The target is an integron gene cassette protein from Bacteria, possibly only one domain of it; integrons are genetic elements that capture and express mobile gene cassettes. Everything below about structure or binding is computed, and nothing here has been measured.

Target sequence: MAKKTTAAHLVKQGMTILVDSLRWVVLESLYDLHGNGPNQPRQIIICDAHPDRAKETGVYMRGVHFSFETSAIVELGE

The binder is a nanobody of 119 residues, numbered sequentially along the chain rather than by an antibody scheme. Each design is compared with the incumbent, the running best at that point.

Starting binder sequence: QVQLVESGGGLVQAGGSLRLSCAASGSLPNVVSRGWYRQAPGKQRELVATIKDDGSLEYADSVKGRFTISRDNAKNTVYLQMNSLKPEDTAVYYCRHLQKRPNVDIYYWGQGTQVTVSS

The predicted pose of the binder on its target:
Amino acid sequence: MAKKTTAAHLVKQGMTILVDSLRWVVLESLYDLHGNGPNQPRQIIICDAHPDRAKETGVYMRGVHFSFETSAIVELGE
Amino acid sequence: QVQLVESGGGLVQAGGSLRLSCAASGSLPNVVSRGWYRQAPGKQRELVATIKDDGSLEYADSVKGRFTISRDNAKNTVYLQMNSLKPEDTAVYYCRHLQKRPNVDIYYWGQGTQVTVSS
């Protein structure tokens, strides 16, 4: 199957993204103009571990923040 | 997969001391900064102290000389020793780990622990 991707600034609440081949559920997606220094914008994507992954591993991580360059390619999951 | 758990908060009289701990349930590669932040009601979350992987330290001006950050790499634990506590230190204290990756920075936060300093 072909990988499904999008730009970080297009990631929205409710999507599932893959980071380190692990599934994360997006709770918020926020633009931060100064996220990496003055006029160095970042997309801040706030996630919980996907319920299926958390149930399987027993780890219920919440509120993990990802800071991407706004045009960075983000892989989507189911 | 890593979970951060804070402990050591509570109610203390002004002038007292508390020691906060933040234990990670596993190791994370490429963690460049570990630290403590706090948030009082109606205020923005603010930096309290950080310790970088190279050993460099940063403290908020309001806590310099009173708070000390340290870590135990073998236990994946970071500590905040808080001395000479003031009512102004009342807040929820959060542990944070910053992991840097080639195309993403990952901020891991704990659930927070309440510190209340009575006069």
């Amino acid at each position: 199957m072909a990988k499904k991707t999008t730009a970080a600034h297009l990631v929205k609440q409710g999507m599932t993204i893959l980071v380190d081949s692990l599934r994360w559920v997006v709770l918020e997606s926020l633009y931060d103009l100064h996220g990496n220094g003055p006029n160095q914008p970042r997309q801040i994507i706030i996630c919980d571990a996907h319920p299926d992954r958390a149930k399987e591993t027993g780890v219920y991580m919440r509120g993990v923040h990802f800071s991407f360059e706004t045009s960075a390619i983000v892989e989507l999951g189911e | 997969q890593v979970q951060l758990v804070e402990s050591g908060g509570g109610l203390v009289q002004a002038g007292g001391s508390l020691r906060l701990s933040c234990a990670a349930s596993g190791s994370l590669p490429n963690v460049v900064s570990r630290g403590w932040y706090r948030q009082a009601p109606g205020k923005q979350r603010e930096l309290v102290a950080t310790i970088k992987d190279d050993g460099s330290l940063e403290y908020a001006d309001s806590v310099k000389g009173r708070f000390t950050i340290s870590r135990d790499n073998a236990k994946n634990t970071v500590y905040l020793q808080m001395n000479s506590l003031k009512p102004e230190d009342t807040a929820v204290y959060y542990c944070r780990h910053l992991q840097k990756r080639p195309n993403v920075d990952i901020y891991y936060w704990g659930q927070g622990t309440q510190v209340t300093v009575s006069s």

The site on the target is mostly strand surface. Val19, Leu22, Trp24, Val64, Phe66, Phe68 and Ile73 give it a greasy character, with Met61 alongside in a loop. Charge is sparser: Arg42 and Arg53 are positive, and Asp20 is negative. In the starting model, the binder's CDR3 does most of the work. Its Arg101 forms a salt bridge with the target's Asp20, and its Asp105 forms one with the target's Arg42. Val104, Ile106, Tyr107 and Tyr108 cover nonpolar or aromatic parts of the surface, while the backbones of Asp105 and Tyr107 hydrogen-bond to the backbones of the target's Ser67 and His65. From the framework, the binder's Gln1 rests against the target's Trp24 and Met61 and hydrogen-bonds to Arg53.

The first design carries Tyr107Phe, in CDR3. The incumbent's Tyr107 lies against the target's His65 and pairs with it backbone to backbone. The substitution keeps the aromatic ring and removes only the hydroxyl. Entry: Tyr107Phe, binder against the target, with no real change from the incumbent predicted. Phe107 keeps both the ring contact and the backbone hydrogen bond, so the hydroxyl probably contributes little here. Tyr107 stays.

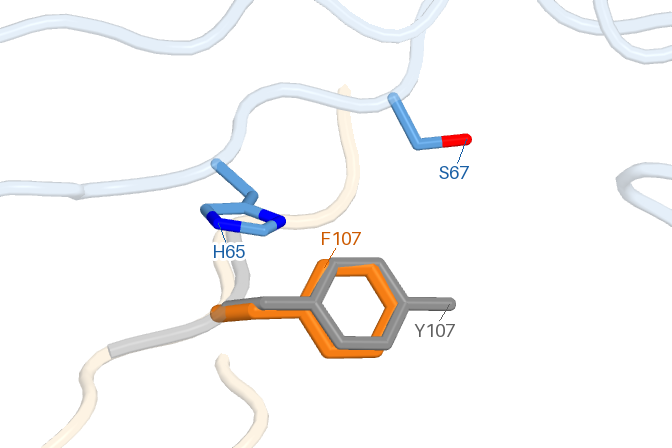
Close-up of Tyr107Phe, with the old side chain in gray, the new one in orange, and the target's His65 and Ser67 in blue. These views use one predicted model apiece and draw its polar contacts as dashes; the text follows the consensus of the predictions, so the two can differ.

The next design carries Leu98His, near the start of CDR3. The incumbent's Leu98 has no steady contact with the target, so the substitution trades a greasy side chain for a polar, aromatic one away from the modelled interface. Scored as a variant, Leu98His is predicted to be beneficial, by a large margin. His98 has no steady target contact either, so the contacts do not explain the gain. An effect within the binder itself is possible, but the model does not show one. His98 is carried forward.

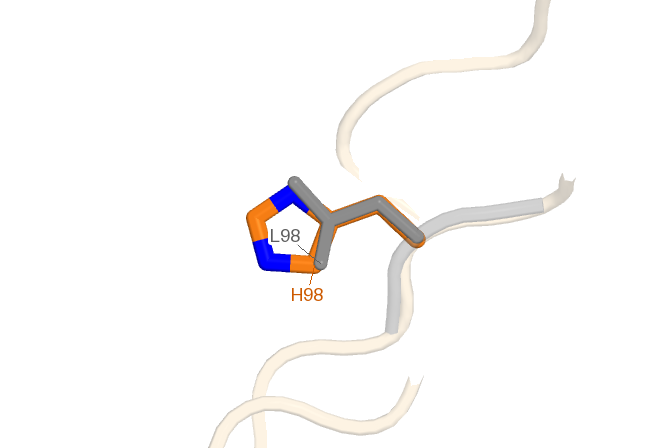
Close-up of Leu98His, with no target residue close enough to be drawn.

Ile106Val shortens a CDR3 side chain by one carbon. The incumbent's Ile106 sits against the target's Phe66, a purely nonpolar contact. Introducing Ile106Val into the binder is predicted to lower its affinity for the target. Val106 still reaches Phe66, but it is smaller, and the likely reason is that it covers less of the nonpolar surface. Ile106 stays.

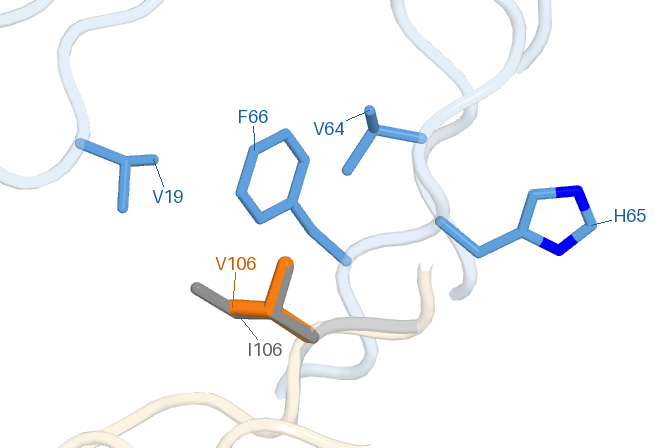
Close-up of Ile106Val, with the target's Val19, Val64, His65 and Phe66 drawn.

Gln99Glu swaps a neutral polar side chain for a negatively charged one of nearly the same size. The incumbent's Gln99, next to His98 in CDR3, makes no steady contact with the target. If Gln99Glu is engineered into this binder, the prediction is that the target will find it a tighter partner. Glu99 gains no steady contact, so the model names no partner for the new charge and the reason stays open. Glu99 joins His98 in the incumbent.

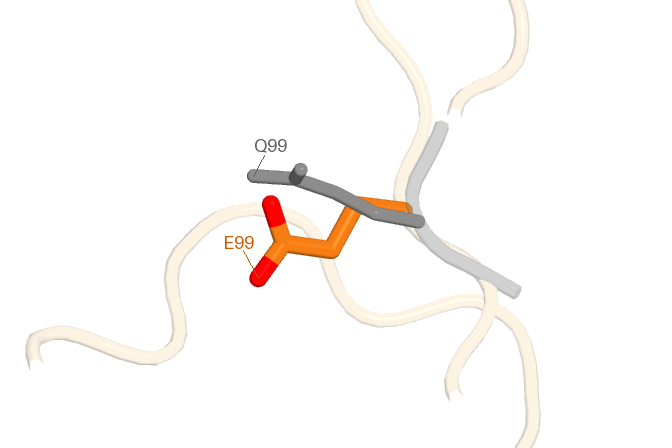
Close-up of Gln99Glu, with no target residue close enough to be drawn.

Tyr108Ile replaces an aromatic ring with a branched aliphatic chain at the end of CDR3. The incumbent's Tyr108 covers the target's Met61 and Val64. Both neighbours are nonpolar, so a greasy replacement is not obviously out of place. The model suggests that Tyr108Ile leaves affinity for the target lower than before. Ile108 touches the same two residues, so the list of contacts does not separate the designs; the loss of the broad aromatic ring is the likeliest cause. Tyr108 stays.

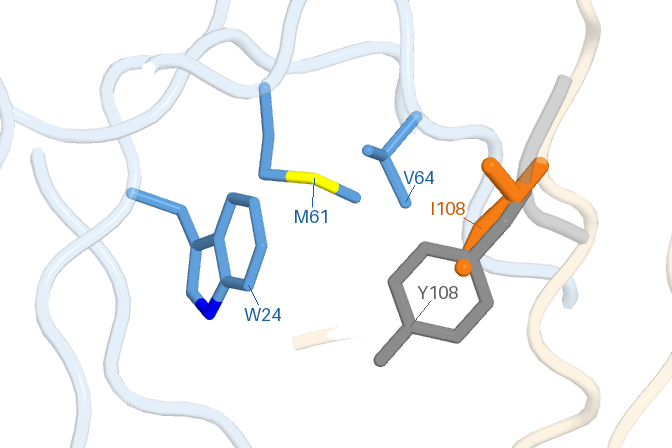
Close-up of Tyr108Ile, with the target's Trp24, Met61 and Val64 drawn.

Asp105Ser tests a charged position in the middle of CDR3. The incumbent's Asp105 does two jobs: its side chain forms a salt bridge with the target's Arg42, and its backbone hydrogen-bonds to the backbone of Ser67. Serine is small and polar but uncharged. Probably, Asp105Ser leaves the binder binding the target less tightly. The backbone hydrogen bond survives and the salt bridge does not, which points to the lost charge pairing. The binder's Lys100 also no longer lies close to the like-charged Arg42, but any relief from that does not make up the difference. Asp105 stays.

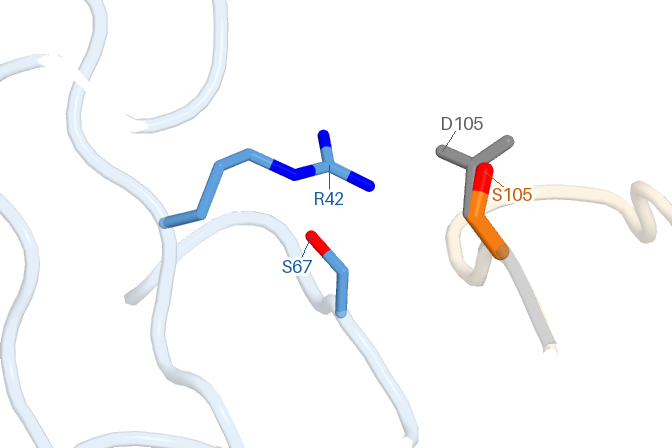
Close-up of Asp105Ser, with the target's Arg42 and Ser67 drawn.

Tyr107Phe comes round again, now in an incumbent that carries His98 and Glu99. Tyr107 still lies against the target's His65 and shares a backbone hydrogen bond with it. Entry: Tyr107Phe, binder against the target, again with essentially no change from the incumbent predicted. Phe107 repeats both contacts, which fits the idea that the ring matters here and the hydroxyl does not. Tyr107 stays.

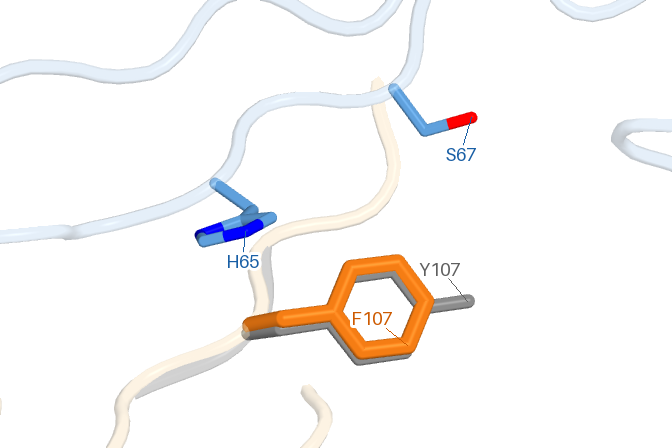
Close-up of Tyr107Phe in the updated binder, with the target's His65 and Ser67 drawn.

Tyr108Trp goes the other way from the isoleucine design, putting a larger aromatic side chain where Tyr108 covers the target's Met61 and Val64. The target's Trp24 is nearby, offering a further aromatic surface. Scored as a variant, Tyr108Trp is predicted to be strongly detrimental. Trp108 keeps both old contacts and adds Trp24, and the backbone of the binder's Asn103 gains a hydrogen bond to the backbone of the target's Glu69. More contacts therefore do not mean a better design here. The extra bulk probably costs more than it brings, though the model does not show where. Tyr108 stays.

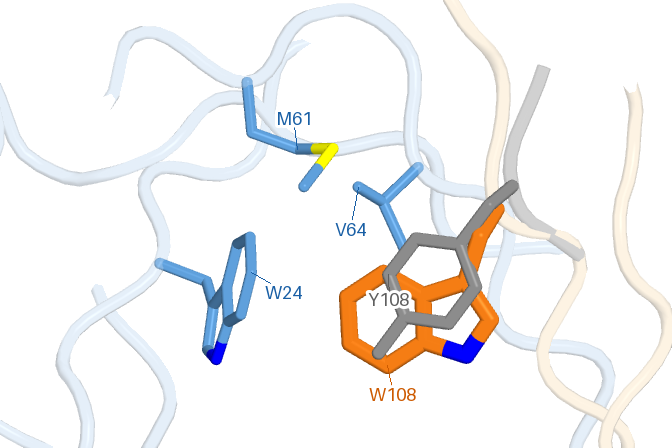
Close-up of Tyr108Trp, with the target's Trp24, Met61 and Val64 drawn.

Ile106Thr returns to the residue that sits against the target's Phe66. Threonine is branched like valine but carries a hydroxyl in place of one methyl group. Introducing Ile106Thr into the binder is predicted to lower its affinity for the target substantially. Thr106 still touches Phe66, so the contact is kept in name only. A polar group facing an aromatic, nonpolar neighbour is the probable problem, added to the smaller greasy surface. Ile106 stays.

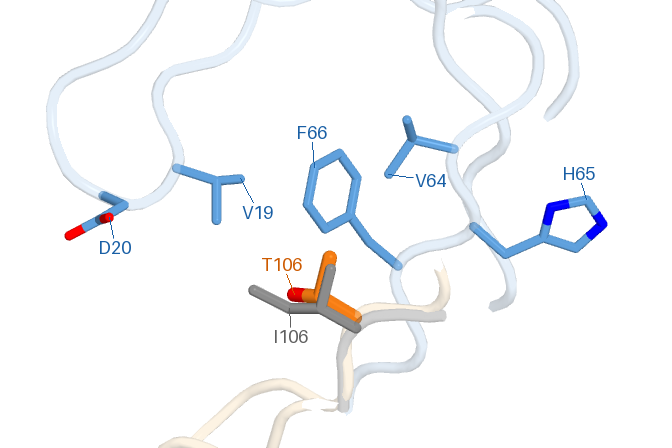
Close-up of Ile106Thr, with the target's Val19, Asp20, Val64, His65 and Phe66 drawn.

Asp105Ile puts a bulky nonpolar side chain where the incumbent's Asp105 forms its salt bridge with the target's Arg42 and its backbone hydrogen bond with Ser67. If Asp105Ile is engineered into this binder, the prediction is that the target will find it a much looser partner. As with serine, the backbone hydrogen bond remains, the salt bridge is gone, and Lys100 is no longer close to Arg42. Isoleucine is likely to suffer further because it offers a charged arginine nothing polar at all. Asp105 stays.

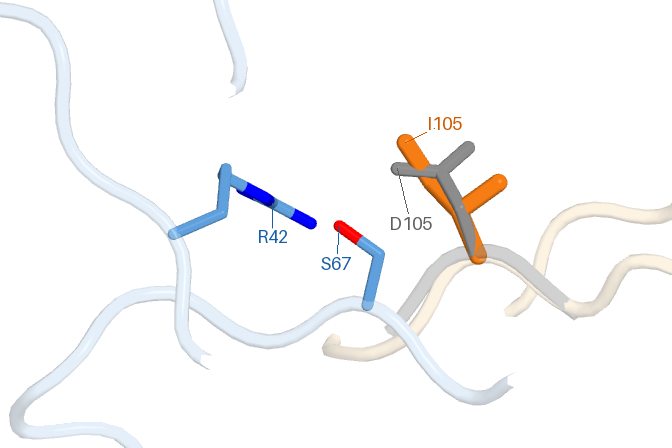
Close-up of Asp105Ile, with the target's Arg42 and Ser67 drawn.

Tyr107Gly removes the side chain at 107 altogether. In the incumbent, that ring lies against the target's His65, and the backbone pairs with the same residue. The model suggests that Tyr107Gly leaves affinity for the target far lower than before. The placement of Gly107 is too uncertain for any contact to be assigned. Since phenylalanine is tolerated here, the missing ring is the likely cause, perhaps together with the added flexibility of glycine. Tyr107 stays.

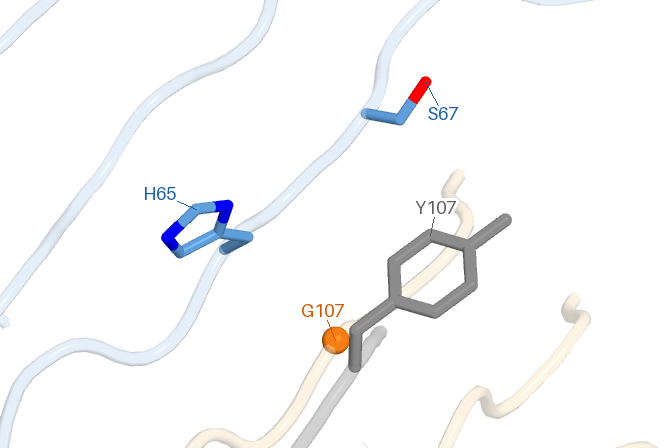
Close-up of Tyr107Gly, with the target's His65 and Ser67 drawn.

Pro29Ile moves to CDR1, away from the CDR3 contacts. The incumbent's Pro29 has no steady contact with the target. The substitution replaces a rigid, ring-closed residue with a flexible greasy one. Probably, Pro29Ile leaves the binder binding the target more tightly. Ile29 makes no steady contact either, so the interface offers no explanation; a change in how the loop is held is conceivable but not shown. Ile29 is carried forward with His98 and Glu99.

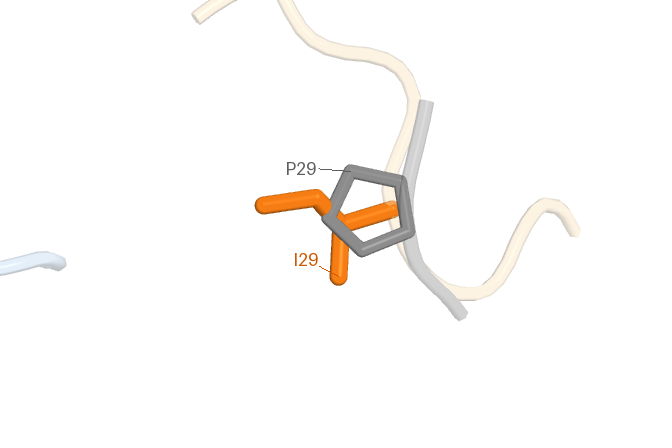
Close-up of Pro29Ile, with no target residue close enough to be drawn.

Val104Trp enlarges a CDR3 side chain that, in the incumbent, nestles against the target's Phe66 and Phe68. Tryptophan keeps the nonpolar character and adds a great deal of size. Entry: Val104Trp, binder against the target, a marked regression from the incumbent by prediction. Trp104 still meets Phe68 but loses Phe66 and touches Val19 instead. The large ring system probably does not fit where valine does. Val104 stays.

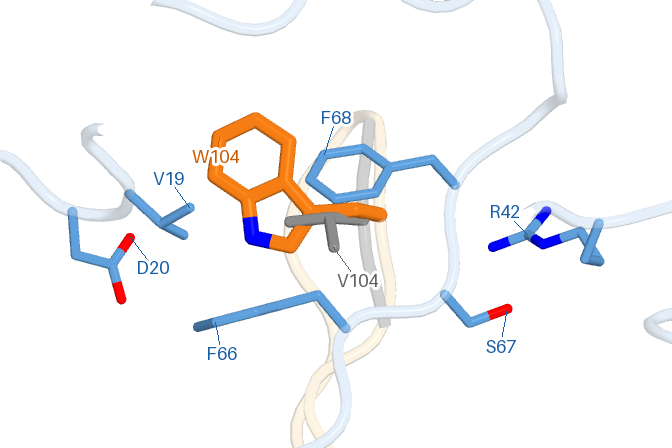
Close-up of Val104Trp, with the target's Val19, Asp20, Arg42, Phe66, Ser67 and Phe68 drawn.

Tyr107Phe is modelled once more, now with Ile29 also in the incumbent. The old residue's role is the same: its ring against the target's His65, its backbone paired with it. Scored as a variant, Tyr107Phe is predicted to be inconsequential. Phe107 keeps both contacts, and the binder's Arg101 now also lies against the target's Asp20, with no visible benefit. The hydroxyl again looks dispensable. Tyr107 stays.

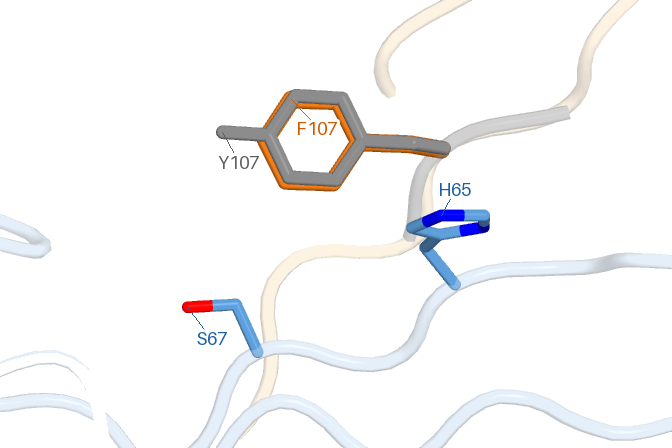
Close-up of Tyr107Phe in the binder carrying Ile29, with the target's His65 and Ser67 drawn.

Val104Glu places a negative charge where the incumbent's Val104 meets the target's Phe66 and Phe68. Introducing Val104Glu into the binder is predicted to lower its affinity for the target sharply. Glu104 has no reliable modelled position, so no contact can be credited to it. A charged side chain is a poor match for two phenylalanines, which is the likely reason. Val104 stays.

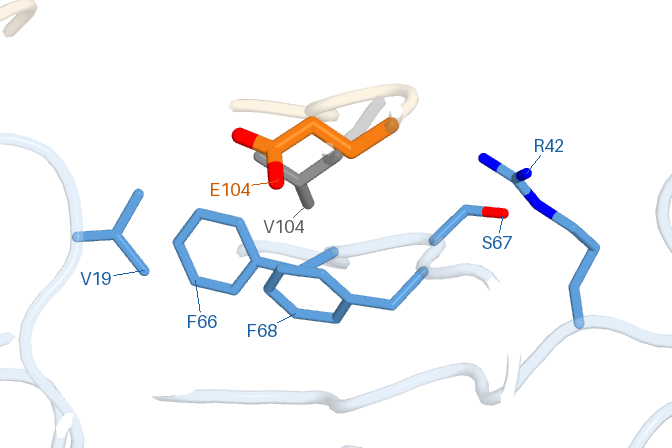
Close-up of Val104Glu, with the target's Val19, Arg42, Phe66, Ser67 and Phe68 drawn.

Ile106Ser takes the position facing the target's Phe66 to a small, polar side chain. If Ile106Ser is engineered into this binder, the prediction is that the target will find it a far looser partner. Ser106 cannot be placed with confidence, and the contact with Phe66 is no longer seen. Losing both bulk and greasiness probably accounts for the drop, in line with the valine and threonine designs. Ile106 stays.

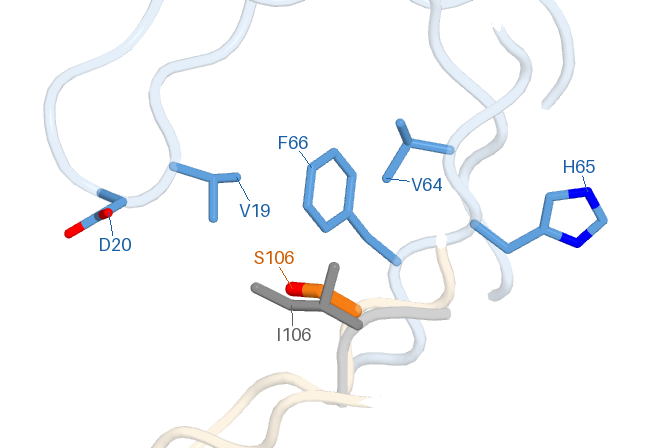
Close-up of Ile106Ser, with the target's Val19, Asp20, Val64, His65 and Phe66 drawn.

Asn103Glu changes a CDR3 residue at the margin of the interface. The incumbent's Asn103 only grazes the target's Ser67, Phe68, Ala72 and Ile73. Glutamate is slightly longer and adds a negative charge. The model suggests that Asn103Glu leaves affinity for the target about where it was. Glu103 settles against Ala72, a small nonpolar residue that gives the charge no partner, which may be why nothing is gained. Asn103 stays.

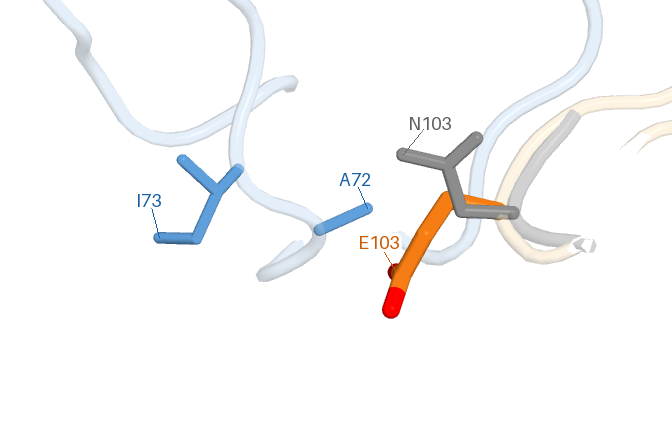
Close-up of Asn103Glu, with the target's Ala72 and Ile73 drawn.

The overall best design is therefore the starting binder with Pro29Ile/Leu98His/Gln99Glu, predicted to bind far more tightly than the start.

Final binder sequence: QVQLVESGGGLVQAGGSLRLSCAASGSLINVVSRGWYRQAPGKQRELVATIKDDGSLEYADSVKGRFTISRDNAKNTVYLQMNSLKPEDTAVYYCRHHEKRPNVDIYYWGQGTQVTVSS

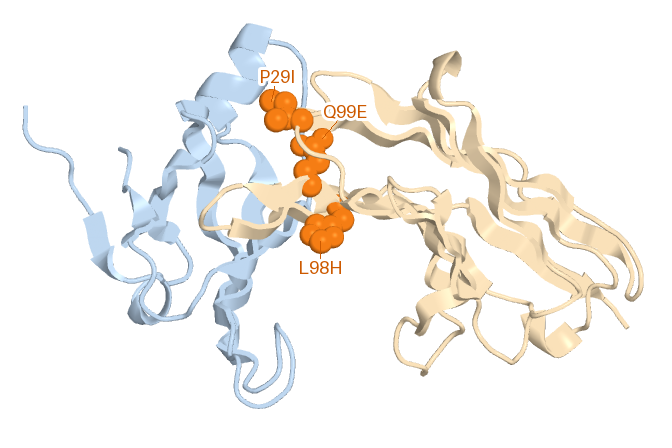
The whole final complex, with the target in pale blue, the binder in pale orange, and the side chains that differ from the start as orange spheres.

In the predictions, this target wants a CDR3 that is greasy where it meets the phenylalanines and charged where it meets Arg42. Position 104 favors a compact nonpolar side chain against Phe66 and Phe68; both a bulky tryptophan and a charged glutamate fare far worse. Position 106 favors a full-sized aliphatic chain against Phe66, with valine a step down and threonine and serine much further down. Position 105 favors aspartate, whose salt bridge with Arg42 neither serine nor isoleucine replaces. Position 107 needs an aromatic ring beside His65, with or without the hydroxyl. Position 108 favors tyrosine over both isoleucine and tryptophan, even though tryptophan adds a contact. Arg101, paired with Asp20, is never varied, so its importance is only presumed. Position 103 appears tolerant, on the evidence of one substitution.

The three substitutions that make up the final design all lie outside the direct contacts. Each is predicted to help on its own step, but the model does not say why, so they are better read as results for this binder than as general rules. What the predictions advise against is clearer: polar or shortened side chains facing Phe66, oversized ones at 104 and 108, and any loss of the negative charge facing Arg42.